# An antibody Fv against a Burkholderiaceae acyl carrier protein

The binder, an antibody Fv, covers a mostly helical patch of an acyl carrier protein from Burkholderiaceae, where hydrophobic side chains lie beside loops bearing acidic residues. All structures and binding effects here are computed, and none has been tested by experiment.

Target: MADREFIDAFAALLEVPAERITDSFVMAEEAVWDSLAFLSTIALIDTHYQRVVDPVAIQSVVTFGELKRLIHAVEV

Starting binder: VH: EVQLVESGGGVVQPGGSLRLSCAASGFDFNIYDMSWIRQAPGKGLEWVSGIGVVLGKTYYRDSVKGRFTISRDNSRKTLYLQMNSLRAEDTAVYYCAREDLEIGTGRWLDYWGQGTTVTVSS VL: DIVMTQTPLSLPVTPGEPASISCRSNQDLLRPFGSNSLEWYLQKPGQSPRLLIYKASNRASGVPDRFSGSGAGTDFTLRISRVEAEDVGVYYCMQSKRTPFTFGQGTKVDIK

The two are predicted to dock like this:
């Protein structure tokens, strides 16, 4: 399942336990959520879902649940 | 060619203020994070502040938080450092630097300006 | 803050001989996908710092191949295989994993 593999890779990117990556997980509160993490997340989404999210839309994303909704709203 | 040119340094009394500028050219300023680094006379390098372009976040070393404000004007391709409540320990050469990155793997300060000198003395 | 410790702080060298500088961090600089967030800079007398090595082992553009970086995690080394007169100056390591970015104290390389 692509979400499971993405959650594992995303947790690794942020250096947090995978069980913390729930819909209520707040990326913006993590010190590691910077330009490198942001751009790396866009690349990770492309790898796991073959979708390119709009960087402008993702800039306002606060929680992982919001991120998932954005990913699944992108048309292929 | 990438160029970064700092200006705005000078001599100021303790408690005073200065605004540093860093004029950028030769690259797309709008897509690079930027930093200020300082070097006190006869001392090593000390990172002071950074500003991200993508998330708009600003970062400061603890000793300058609340006194210094980093900002950027993308239309003028200029980085700024507003320095308030200056202290003797802020005396240094101030460099601006461009932050390059490689997605997934890292970031580093690839180009530096020539520096501008700030002296805080009575 | 991540603390960076360089040794030695002063390194007199003879041209043509190798030189090595050690940099140690108090925290692991390894990123999740295998790269190390450690840079080396050279500040020649009267000049601004210049990037030599990024991600522990990659030479920046225009840096001679006599400079090499190695190490991982908390222990890193900059090596100059044959020191030349133009290599004099102060060498700094810097961690770029977490803000505030932090430098070592510097190693002054000078001709004997």
């Amino acid at each position: 399942m692509a979400d499971r593999e993405f959650i594992d890779a995303f947790a690794a990117l942020l250096e947090v336990p995978a069980e913390r990556i729930t819909d209520s997980f707040v990326m913006a509160e993590e010190a590691v959520w910077d330009s490198l993490a942001f751009l790396s997340t866009i690349a990770l989404i492309d790898t796991h879902y073959q979708r390119v999210v709009d960087p402008v839309a993702i800039q306002s994303v606060v929680t992982f649940g919001e991120l998932k909704r954005l990913i699944h709203a992108v048309e292929v | 060619e990438v160029q970064l040119v700092e200006s705005g340094g000078g001599v100021v009394q303790p408690g005073g203020s200065l605004r540093l500028s860093c004029a950028a050219s030769g690259f797309d300023f709008n897509i690079y994070d930027m930093s200020w680094i300082r070097q006190a006379p006869g001392k090593g390098l000390e990172w002071v502040s950074g500003i991200g372009v993508v998330l708009g976040k600003t970062y400061y070393r603890d000793s300058v938080k609340g006194r210094f404000t980093i900002s950027r004007d993308n239309s003028r391709k200029t980085l700024y450092l507003q320095m308030n409540s200056l202290r003797a320990e802020d005396t240094a050469v101030y460099y601006c630097a461009r932050e390059d990155l490689e997605i997934g793997t890292g970031r580093w300060l690839d180009y530096w300006g020539q520096g501008t000198t700030v002296t805080v003395s009575s | 803050d991540i603390v960076m410790t360089q040794t030695p702080l002063s390194l007199p060298v003879t041209p043509g001989e190798p030189a090595s500088i050690s940099c140690r961090s108090n925290q692991d600089l390894l990123r999740p996908f295998g790269s190390n967030s450690l840079e080396w800079y050279l500040q020649k007398p009267g000049q601004s710092p210049r990037l030599l090595i990024y991600k522990a082992s990659n030479r920046a553009s225009g840096v001679p191949d006599r400079f090499s970086g190695s190490g991982a995690g908390t222990d890193f080394t900059l090596r100059i295989s044959r020191v030349e007169a133009e290599d004099v100056g102060v060498y700094y390591c810097m961690q770029s994993k977490r803000t505030p970015f932090t430098f070592g104290q510097g190693t002054k390389v000078d001709i004997k």

Numbering is sequential along each chain and follows no antibody scheme. Binder residues are labelled heavy-chain or light-chain, and their contact partners are target residues. Each round is compared with the reference, the best design so far.

## Round 1: heavy-chain L101A and G104A

In CDR-H3, heavy-chain L101 rests against target L39, and the G104 backbone hydrogen-bonds to target S40. Replacing both with alanine appears to impair predicted binding. The variant has no reliable pose. Lost hydrophobic bulk could be responsible, but the two replacements are not separated.

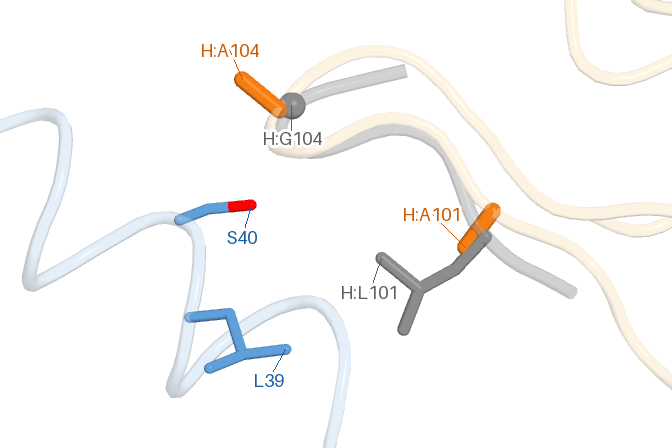
Heavy-chain L101A and G104A near target L39 and S40, with old side chains gray, new ones orange and target residues blue. These views use one predicted model apiece and draw its polar contacts as dashes; the text goes by what most predictions agree on, which may be fewer bonds.

## Round 2: heavy-chain K57R

Heavy-chain K57, in CDR-H2, hydrogen-bonds to the backbone of target W33. With K57R, the binder is expected to bind far less avidly than the reference. Its placement is uncertain. The charge is conserved, so arginine's broader tip may fit this loop poorly.

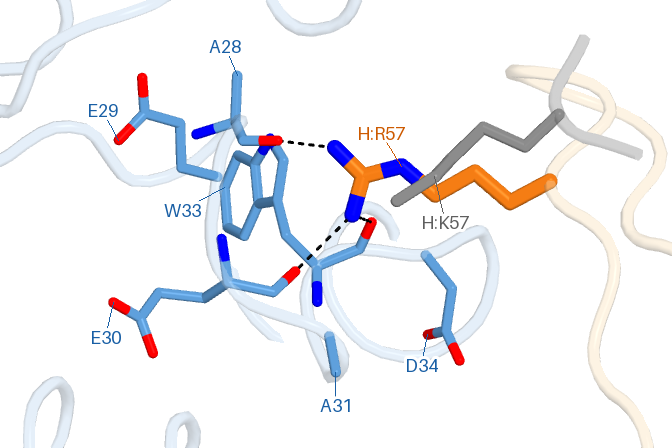
Heavy-chain K57R beside target E30, A31, W33 and D34.

## Round 3: light-chain P32I and F33L

In CDR-L1, light-chain P32 touches target A12, L13 and E15, while F33 meets L13. Together, P32I and F33L compromise the predicted affinity. Isoleucine retains only A12, and leucine makes no stable contact. The rings probably cover this helix better, although either replacement could account for the loss.

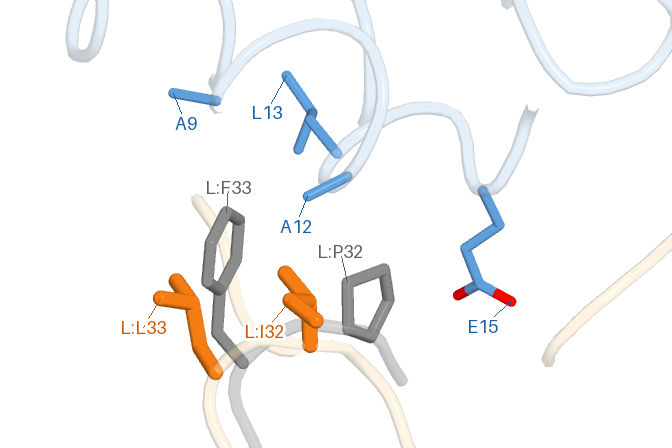
Light-chain P32I and F33L with target A9, A12, L13 and E15.

## Round 4: heavy-chain G106L and light-chain K97Y

Heavy-chain G106 grazes target L36, and light-chain K97, in CDR-L3, forms a salt bridge with target E15. In predicted binding, the G106L/K97Y variant is severely impaired. No dependable pose emerges. Tyrosine cannot supply the positive charge, and leucine may crowd CDR-H3.

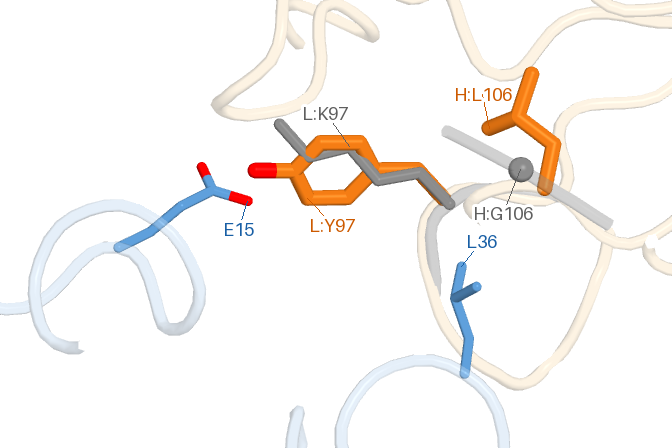
Heavy-chain G106L and light-chain K97Y laid onto the earlier design's pose, with target E15 and L36.

## Round 5: heavy-chain V54Y

Heavy-chain V54, in CDR-H2, lies against target F38 and hydrogen-bonds through its backbone to Q59. The computed outcome for V54Y is a binder likely much tighter than the reference. Tyrosine keeps both interactions and also reaches target S35 and L39, so its ring plausibly covers helical surface that valine leaves open. This variant becomes the reference.

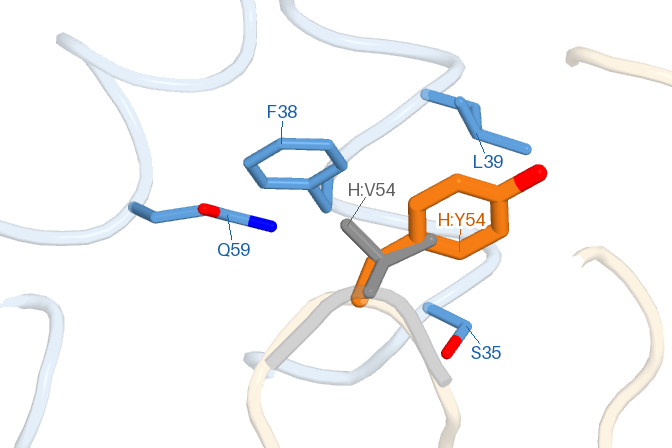
Heavy-chain V54Y with target S35, F38, L39 and Q59.

## Round 6: heavy-chain R107I

Heavy-chain R107, in CDR-H3, pairs with the carboxylate of target D34. R107I appears to weaken modelled binding. Isoleucine contacts target L36, and heavy-chain L101 gains S35, but this added packing apparently cannot repay the lost salt bridge.

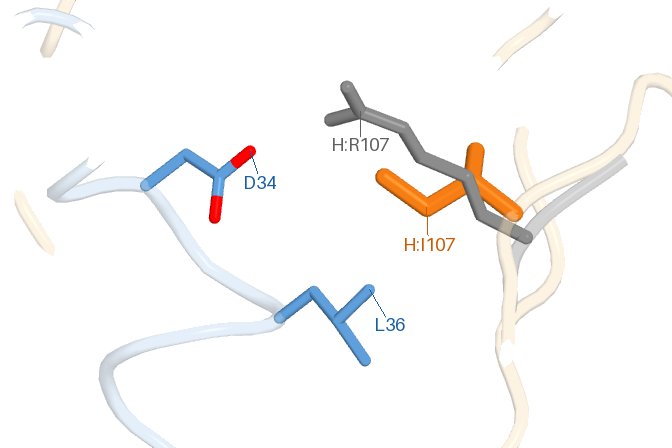
Heavy-chain R107I near target D34 and L36.

## Round 7: heavy-chain E102V

Heavy-chain E102 only brushes target L36. The E102V binder is predicted to bind less avidly than the reference. Valine stays just as peripheral, while heavy-chain L101 picks up target S35 and L36. These contacts do not explain the decline.

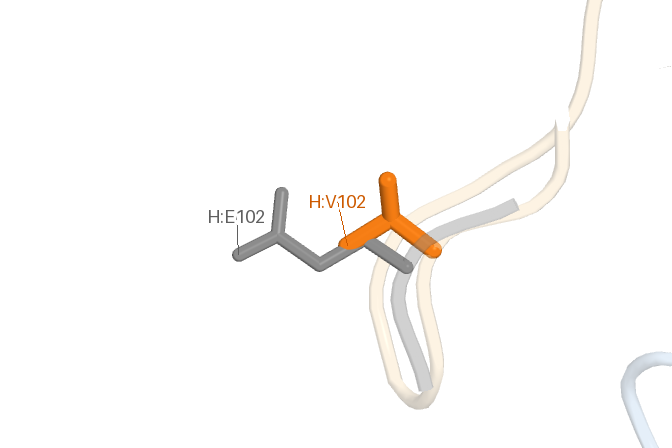
Heavy-chain E102V, with no target residue close enough to be drawn.

## Round 8: light-chain K97R

Light-chain K97 is salt-bridged to target E15. Introducing K97R leaves the predicted affinity about the same. Arginine preserves the bridge, suggesting that either basic residue serves. Heavy-chain L101 gains target L36, while light-chain P32 loses L13. The reference keeps its lysine.

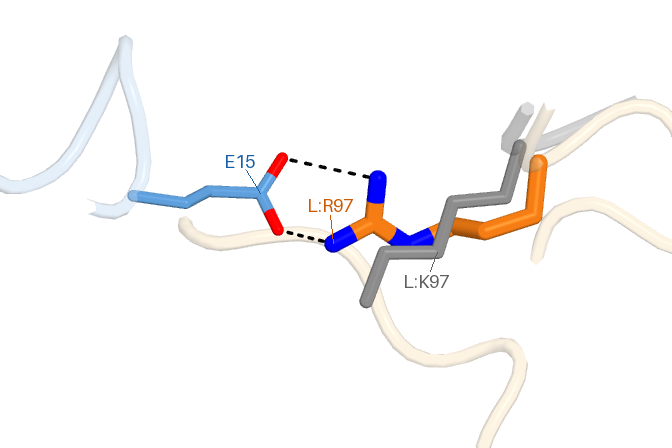
Light-chain K97R facing target E15.

## Round 9: heavy-chain L101F

Heavy-chain L101 sits against target L39. In modelled binding, the L101F variant is impaired. Phenylalanine meets the same residue and gains no new partner. A flat, rigid ring may suit this spot less well than branched leucine.

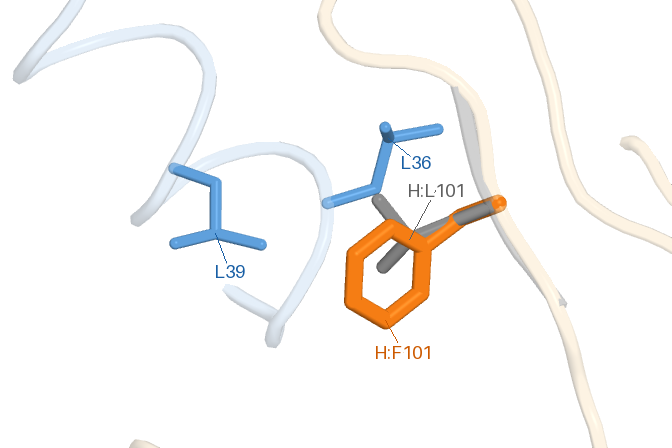
Heavy-chain L101F with target L36 and L39.

## Round 10: heavy-chain L101A and G106S

Heavy-chain L101 contacts target L39, and G106 skims L36. The prediction for L101A with G106S is a binder likely much looser than the reference. Both new residues merely graze L36, and position 101 loses L39. With round 9, this suggests that leucine is the suitable size, though serine may also disturb a loop shape that needs glycine.

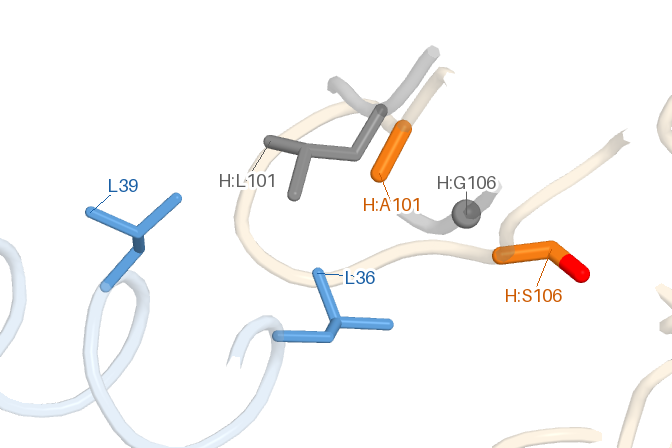
Heavy-chain L101A and G106S near target L36 and L39.

## Round 11: light-chain S35G and K97R

Light-chain S35, in CDR-L1, has no lasting target contact, while K97 pairs with target E15. S35G with K97R appears to improve predicted binding. Glycine makes no steady contact either, and arginine keeps the bridge. The shifts of round 8 recur, but light-chain F33 now also reaches target L44. Since K97R alone is neutral, the gain probably comes from S35G or the combination, perhaps because glycine lets CDR-L1 settle differently. Both replacements enter the reference.

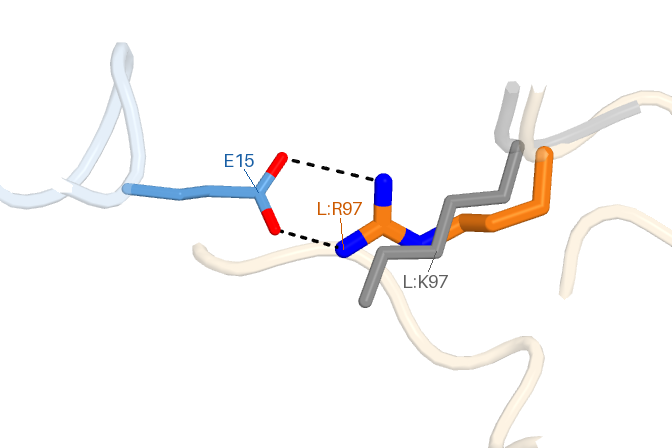
Light-chain K97R beside target E15.

## Round 12: light-chain R31M and P32M

Light-chain R31 leans on target L36, and P32 now touches A12 and E15. With R31M and P32M, the binder is expected to bind far less avidly than the reference. Light-chain M31 retains L36, M32 trades E15 for L13, and F33 loses L13. Removing proline's constraint may unsettle the loop, as it may in round 3, but the lost positive charge could also matter.

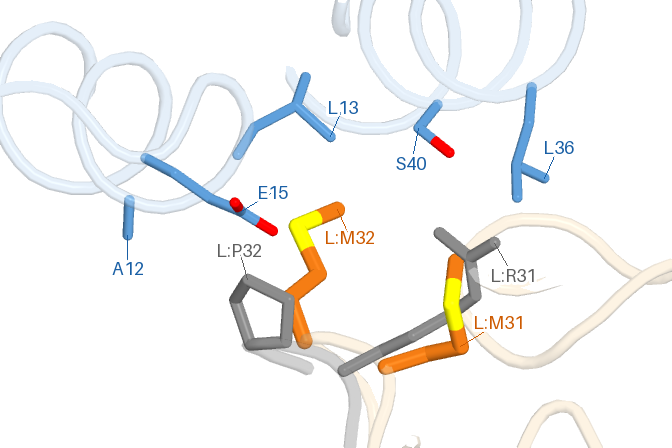
Light-chain R31M and P32M with target A12, L13, E15, L36 and S40.

## Round 13: heavy-chain Y54V

Heavy-chain Y54 spans target S35, F38 and L39, with its backbone bonded to Q59. Introducing Y54V sharply compromises the computed affinity. Valine keeps F38 and the hydrogen bond but gives up S35 and L39. This mirrors round 5 and supports the value of the ring's wider coverage.

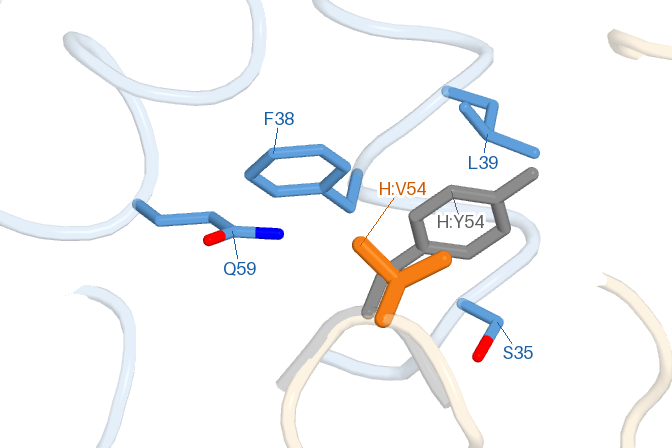
Heavy-chain Y54V with target S35, F38, L39 and Q59.

## Round 14: heavy-chain G104L

Heavy-chain G104 holds target S40 through a backbone hydrogen bond. In predicted binding, the G104L variant is improved. The bond survives, and leucine nestles against target S40 and L44, probably filling space that glycine leaves empty. Alanine in round 1 may be too short to do this, or its effect may be masked by L101A. G104L joins the reference.

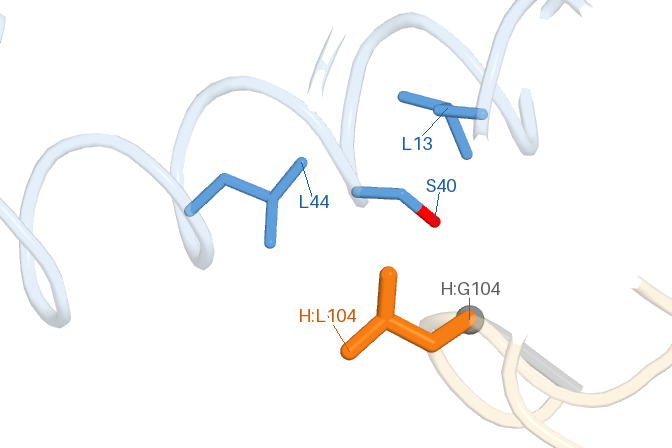
Heavy-chain G104L with target L13, S40 and L44.

## Round 15: heavy-chain Y54F

Heavy-chain Y54 covers target S35, F38 and L39 and bonds to Q59 through its backbone. The computed outcome for Y54F is a binder likely on par with the reference. Every one of these contacts persists, suggesting that the ring does the work and the hydroxyl is dispensable. The reference retains tyrosine.

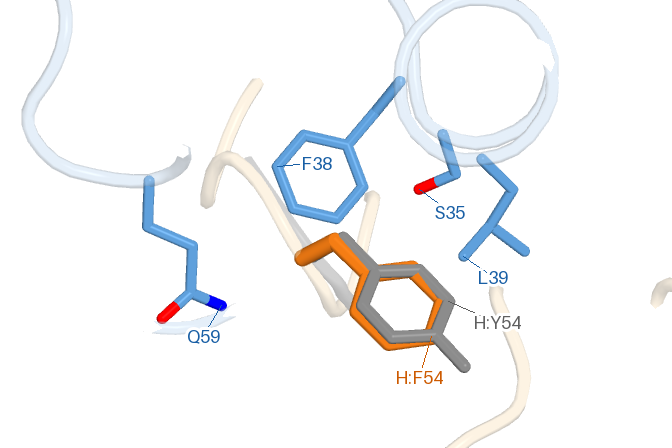
Heavy-chain Y54F with target S35, F38, L39 and Q59.

## The final design

The best design comes from round 14 and carries heavy-chain V54Y and G104L with light-chain S35G and K97R. Its interface is confidently modelled, and it is predicted to bind far better than the starting binder.

Final binder: VH: EVQLVESGGGVVQPGGSLRLSCAASGFDFNIYDMSWIRQAPGKGLEWVSGIGVYLGKTYYRDSVKGRFTISRDNSRKTLYLQMNSLRAEDTAVYYCAREDLEILTGRWLDYWGQGTTVTVSS VL: DIVMTQTPLSLPVTPGEPASISCRSNQDLLRPFGGNSLEWYLQKPGQSPRLLIYKASNRASGVPDRFSGSGAGTDFTLRISRVEAEDVGVYYCMQSRRTPFTFGQGTKVDIK

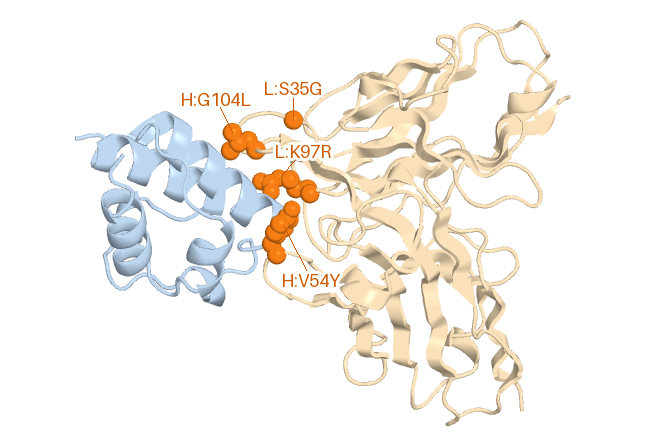
The whole final complex, with the target pale blue, the binder pale orange and side chains that differ from the start as orange spheres.

## What this target wants

The predictions favor hydrophobic coverage of the helical face. Heavy-chain 54 does best with an aromatic ring, tyrosine or phenylalanine, over target S35, F38 and L39. Leucine suits heavy-chain 101, against L36 and L39, and heavy-chain 104, against S40 and L44. The backbone hydrogen bonds to Q59 and S40 persist through the gains.

At the loops, the models favor heavy-chain R107 opposite target D34, lysine or arginine at light-chain 97 opposite E15, and lysine at heavy-chain 57 against the backbone of E30 and W33. Light-chain P32 and F33 cover the helix around target A12, perhaps helped by glycine at light-chain 35. Heavy-chain D33, L55 and I103 and light-chain R98 also contact the target but are never varied.

The predictions argue against trading a salt bridge for packing, and against heavy-chain K57R, L101F, E102V or a return to V54. Shrinking heavy-chain L101, replacing heavy-chain G106 and altering light-chain R31, P32 or F33 also look unfavorable, though that evidence comes only from paired replacements.